Researcher: The target is a MoaD family protein from Archaeoglobi, possibly one domain of it: MPKVKLFANFREIAGCKELEVSASKLSEIVEKLCRMYPEMKPLFEKEGYAHFAVNGKLVFDDVELKEDDVVAIFPPVSGG

The starting binder is a nanobody, numbered sequentially along its chain: EVQLVESGGGLVQPGGSLRLSCTASGMSAIYYSMGWYRQAPGNQRELAATINLVGDTNYADSVKGRFTISRDKNTVYLQMNSLKPEDTAVYYCHLFLYPGGRPREDYWGQGTQVTVSS

Where does it sit?

Modeller: Its CDR loops face a target surface made of helical residues, including L26, V30, E31, K41, F44 and E45, strand residue F52, and loop residues around G48 and F60 to D62. Every structure and binding change here is a computational prediction, not an observation.

Researcher: The opening round is S28A in CDR1. The serine hydrogen-bonds to the backbone of target D62, including through its own backbone. Is the variant better, worse or the same?

Modeller: Far worse, by prediction, with no reliable pose. Alanine lacks the hydroxyl, which may be what secures this loop against the target.

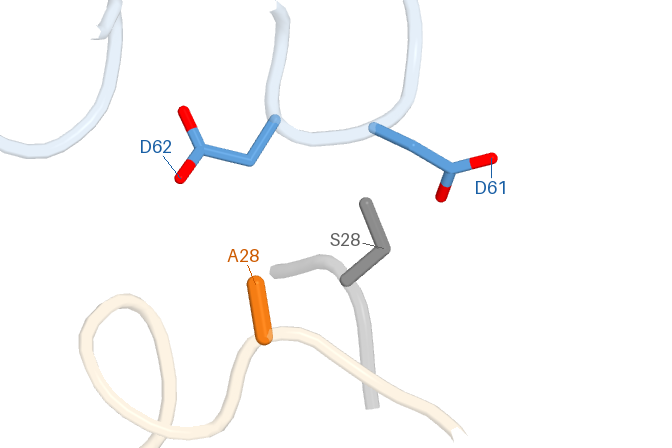
S28A laid onto the earlier pose near target D61 and D62, with the old side chain gray, the new one orange and target residues blue. Throughout, dashed lines are the polar contacts of just the one model drawn; the description keeps to bonds found in a majority of the models.

Researcher: V54R changes a CDR2 valine resting against target E31. What is the effect on binding?

Modeller: Strongly negative in the model, which cannot place the binder with confidence. A long, positive side chain may be unwelcome near target R35 and K41.

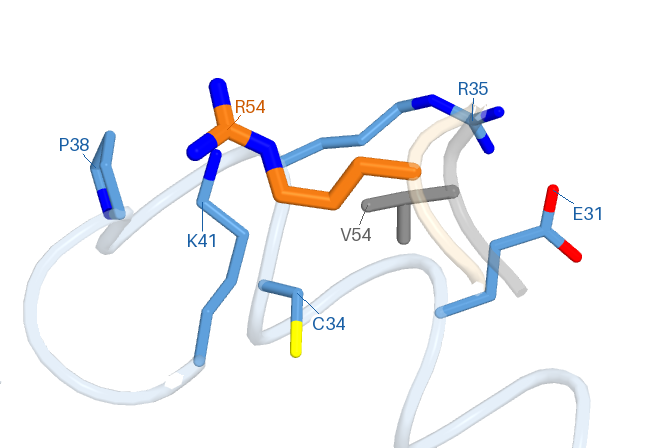
V54R laid onto the earlier pose, with target E31, C34, R35 and K41.

Researcher: In S33H+G100P, S33 in CDR1 has no lasting contact, while G100 in CDR3 only grazes target A50, F52, V59 and F60. If built, would this beat the starting design?

Modeller: Most likely, yes, and it becomes the current lead. H33 packs against target E45 and hydrogen-bonds to it, while P100 lies against target F52 and F60. Binder I30 gains contact with target D62, and binder R102 trades target F60 for a backbone hydrogen bond with target G48. Histidine's reach and proline's rigid, nonpolar ring could both help, but their shares are unresolved.

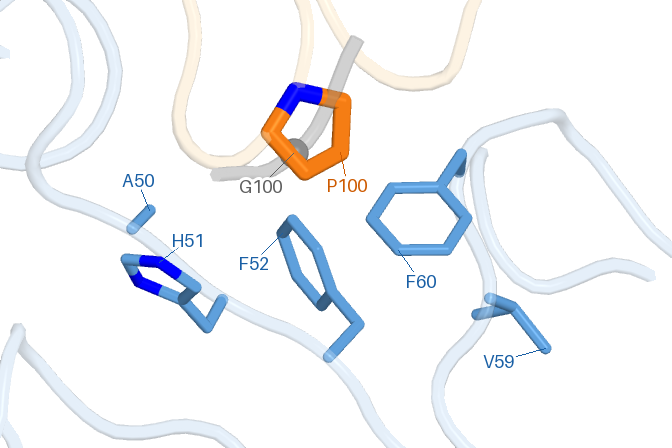
G100P with target A50, H51, F52, V59 and F60.

Researcher: F96A replaces a CDR3 phenylalanine that has no stable contact with the target. Is it likely to be harmful?

Modeller: No, it is predicted to be beneficial and joins the current lead. Alanine makes no stable contact either, so the contacts don't explain the gain.

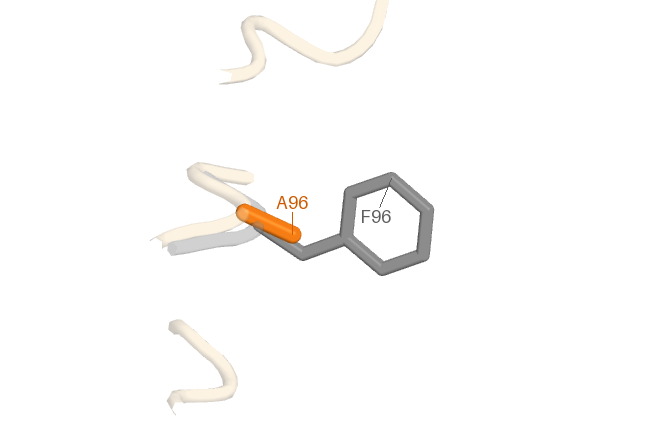
F96A, with no target residue close enough to draw.

Researcher: G101N changes a CDR3 glycine whose backbone hydrogen-bonds to that of target A50. What happens to binding?

Modeller: It likely goes down. Asparagine touches target F60, but the A50 bond disappears, along with binder R102's bond to target G48 and binder I30's contact with target D62. Glycine probably allows a backbone shape that suits this pairing.

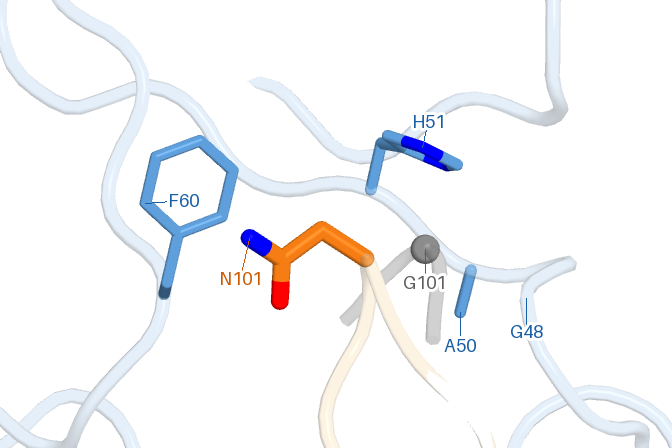
G101N with target G48, A50, H51 and F60.

Researcher: In S28E+Y98S, the serine touches target D61 and bonds to target D62, and the CDR3 tyrosine leans on target E45. Does binding improve over the current lead?

Modeller: No, predicted binding declines sharply, and no dependable pose emerges. Glutamate would bring negative charge beside the aspartates, while serine at 98 would give up the ring's packing. Either could be responsible.

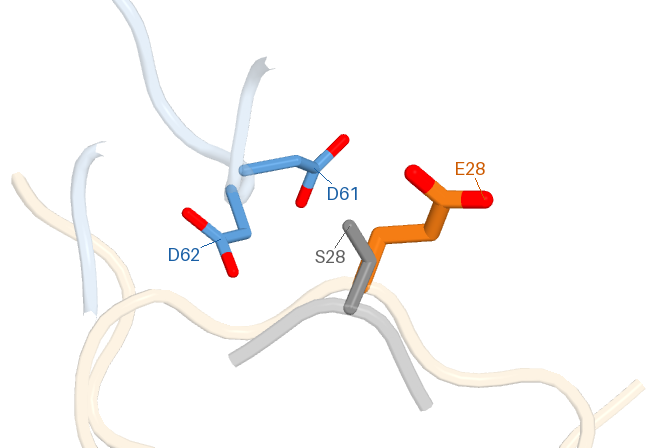
S28E with target D61 and D62.

Researcher: Next is I30K+R102N. I30 in CDR1 nestles among target L26, V30, F52, D61 and D62, and R102 pairs its backbone with target G48. Better, worse or the same?

Modeller: Much worse in the prediction, with the pose left uncertain. Burying lysine's charge in a largely nonpolar patch is a plausible cause, though R102N may contribute.

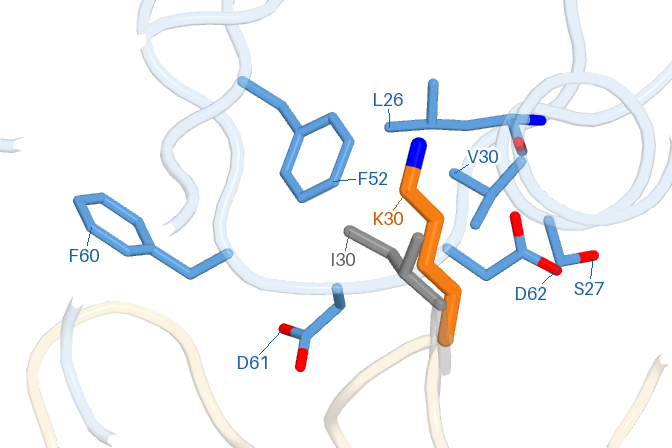
I30K laid onto the earlier pose, with target L26, V30, F52, D61 and D62.

Researcher: A29S+I30P changes that same isoleucine and its neighbour, which just brushes target S27 and D62. The effect?

Modeller: Negative, as modelled. S29 stays marginal, and P30 keeps only target L26 and F52. Binder R102 gains a salt bridge with target D61 and a hydrogen bond to the backbone of target F60, evidently without compensating. Proline probably fills the patch less well.

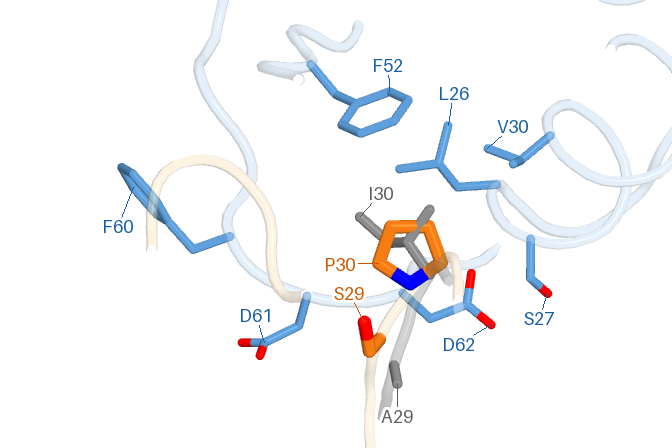
A29S+I30P with target L26, S27, V30, F52 and D62.

Researcher: Y31E replaces a CDR1 tyrosine that lies against target V30, F44 and E45 and hydrogen-bonds to E45. Would that variant beat the current lead?

Modeller: Probably not; it is expected to fall far short. The glutamate retains packing only with target F44 and puts its negative charge close to target E45. Repulsion likely compounds the loss of the ring and its hydrogen bond.

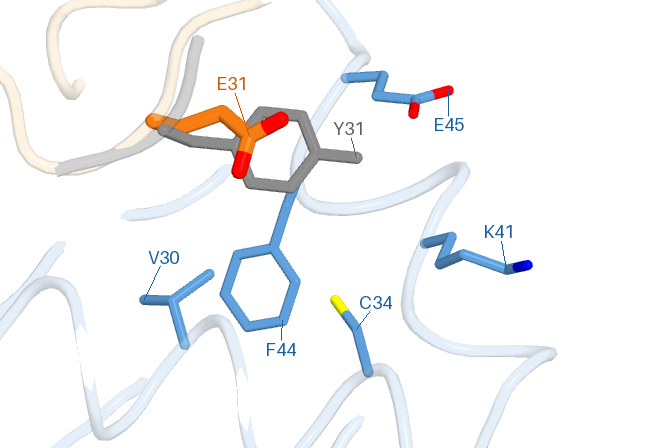
Y31E with target V30, F44 and E45.

Researcher: In G101P+P103E, the glycine has its backbone bond to target A50, and the CDR3 proline hardly reaches target E47. Is the pair likely to be harmful?

Modeller: Yes, likely very harmful, and the model settles on no trustworthy pose. Proline has no backbone NH and restricts the loop's shape, which fits a need for glycine at 101. The new glutamate might also repel target E47.

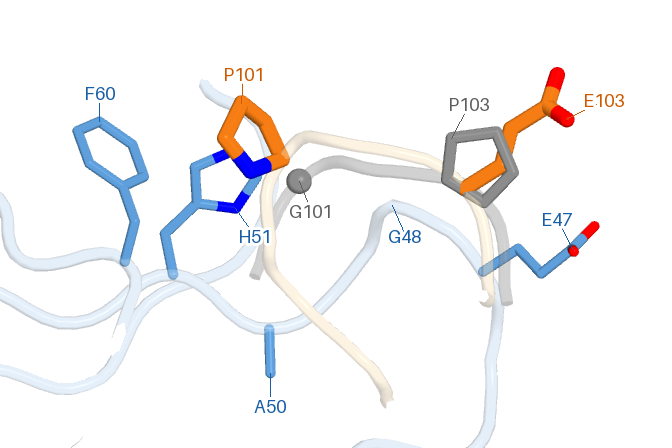
G101P+P103E with target E47, G48, A50, H51 and F60.

Researcher: I30V shortens the side chain sitting among target L26, V30, F52, D61 and D62. What happens to binding?

Modeller: It is predicted to drop. Valine keeps the nonpolar partners but loses the aspartates, and binder S28 loses its backbone-to-backbone bond with target D62. Binder Y31 picks up target C34, and binder R102 bonds to target F60 and D61, but these gains fall short. Isoleucine's extra carbon seems to help seat CDR1.

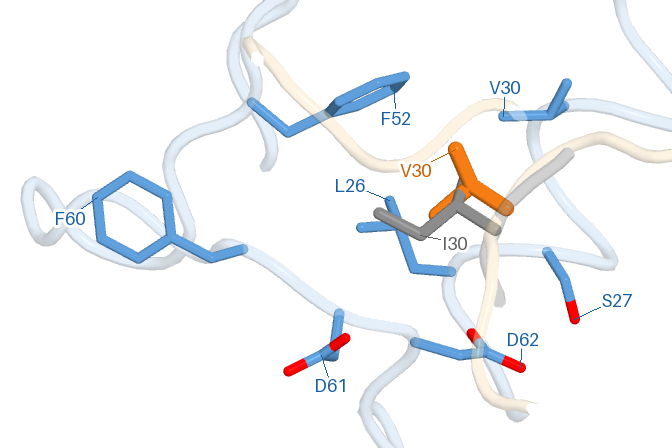
I30V with target L26, V30, F52, D61 and D62.

Researcher: Y31F removes the hydroxyl from the tyrosine that touches target V30 and F44 and bonds to target E45. Has binding improved?

Modeller: No, computed binding has declined. Phenylalanine preserves the packing but cannot make the hydrogen bond, so the hydroxyl appears to matter. The larger loss with glutamate suggests that the ring or the absence of charge counts too.

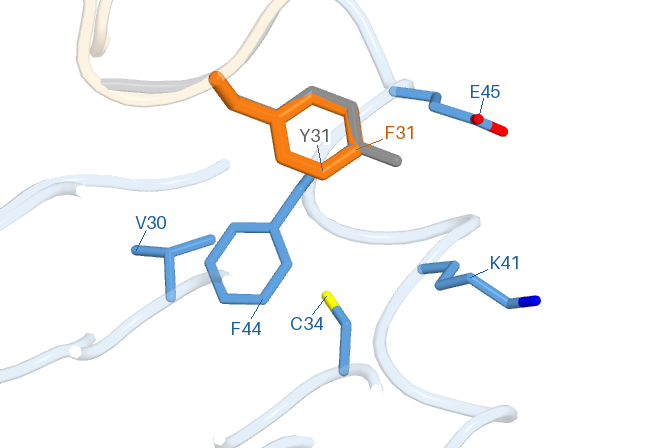
Y31F with target V30, F44 and E45.

Researcher: N52D+D56E is in CDR2. In the current lead, N52 only skims target K41 and E45, while D56 forms a salt bridge with K41. Better, worse or the same?

Modeller: Better, by prediction, so both replacements enter the current lead. D52 adds a salt bridge to target K41, and E56 maintains the existing one. Flanking the lysine with negative charge is the likely benefit, though neither replacement is assessed alone.

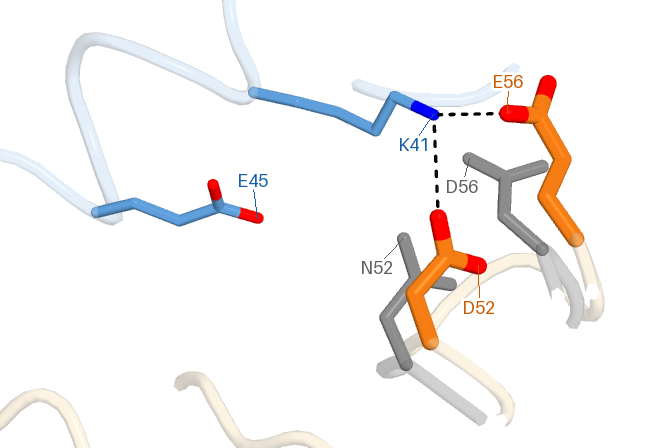
N52D+D56E with target K41 and E45.

Researcher: I30T+D52Y changes the isoleucine against target L26, V30 and F52 and the aspartate paired with target K41. What is the effect?

Modeller: Heavily negative in the model, with no credible pose. Threonine is smaller and more polar than isoleucine, and tyrosine cannot form the salt bridge, so both regions may suffer.

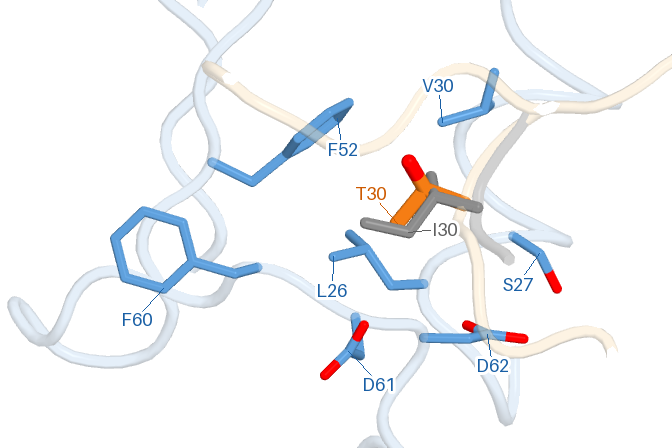
I30T with target L26, V30, F52, D61 and D62.

Researcher: For V54M+P100G, the valine now touches target C34 and R35, with a backbone hydrogen bond to R35, and the proline rests on target F52 and F60. Would this beat the current lead?

Modeller: Probably not; the prediction puts it far behind. M54 keeps those contacts and adds target E31 and K41, while G100 swaps ring packing for a backbone bond with target F60. Binder I30 and R102 gain that phenylalanine, but binder S28 loses target D61 and its backbone-to-backbone bond with target D62, which I30 also leaves. Losing proline may unsettle the neighbouring CDR1, though methionine could share the blame.

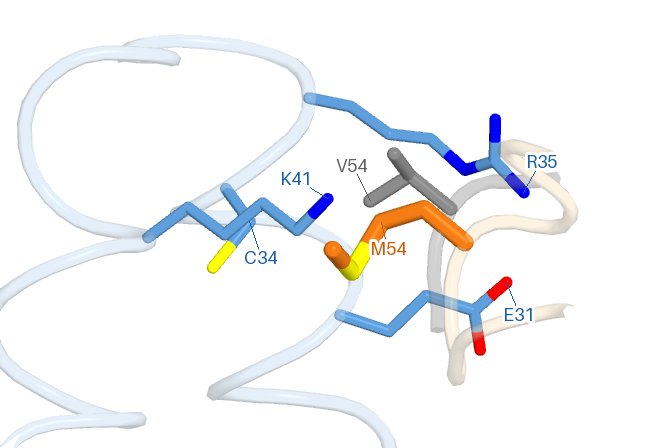
V54M with target E31, C34, R35 and K41.

Researcher: L53I+V54Q alters the CDR2 leucine on target V30 and E31 and the valine on target C34 and R35. Is it likely to hurt?

Modeller: Yes, it is predicted to be harmful. I53 holds only target E31. Q54 touches target C34 and hydrogen-bonds to its backbone but loses target R35. The original pair probably fits this helix more closely.

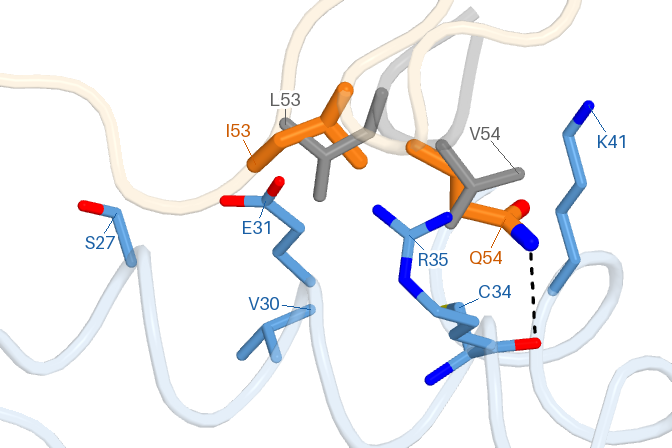
L53I+V54Q with target V30, E31, C34 and R35.

Researcher: I30P+D52E again changes the isoleucine in the patch around target L26 and the aspartate bridging to target K41. What happens to binding?

Modeller: It likely falls. P30 reaches only target L26 and F52, and E52 keeps the bridge but comes close to the like charge of target E45. Binder R102 gains a bond to target F60, while binder S28 loses its backbone-to-backbone bond with target D62 and binder H33 stops packing against target E45. Poorer filling and repulsion may both contribute.

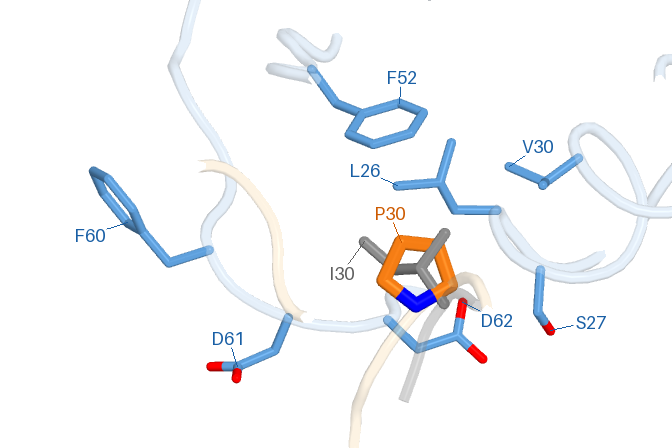
I30P with target L26, V30, F52, D61 and D62.

Researcher: Which design comes out best overall?

Modeller: The one carrying S33H+N52D+D56E+F96A+G100P, which has a confidently modelled interface and is predicted to bind far better than the start: EVQLVESGGGLVQPGGSLRLSCTASGMSAIYYHMGWYRQAPGNQRELAATIDLVGETNYADSVKGRFTISRDKNTVYLQMNSLKPEDTAVYYCHLALYPPGRPREDYWGQGTQVTVSS

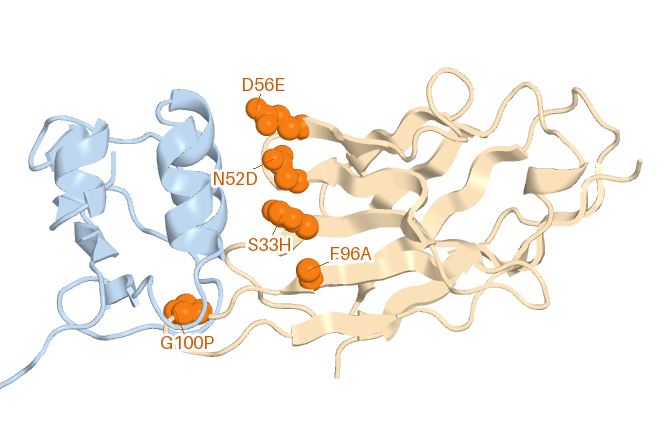
The final complex, with the target pale blue, the binder pale orange and side chains that differ from the start as orange spheres.

Researcher: So what does this target want from a binder?

Modeller: In CDR1, the predictions favor serine at 28 against the backbone of target D62, isoleucine at 30 filling the patch of target L26, V30 and F52, and tyrosine at 31 supplying both a ring and a hydroxyl for target E45. Histidine at 33, also bonding to E45, is favored together with proline at 100 against target F52 and F60.

In CDR2, they favor aspartate at 52 with glutamate at 56 around target K41, and nonpolar leucine and valine at 53 and 54 along the helix. In CDR3, glycine at 101 preserves the backbone pairing with target A50, and alanine is preferred to phenylalanine at 96 for reasons the contacts leave open.

They argue against shrinking residue 30, removing the hydroxyl at 28 or 31, placing an acid at 31 beside target E45, putting arginine at 54, or adding a side chain at 101. New contacts alone are a poor guide, since several variants gain some and are still predicted to bind more weakly.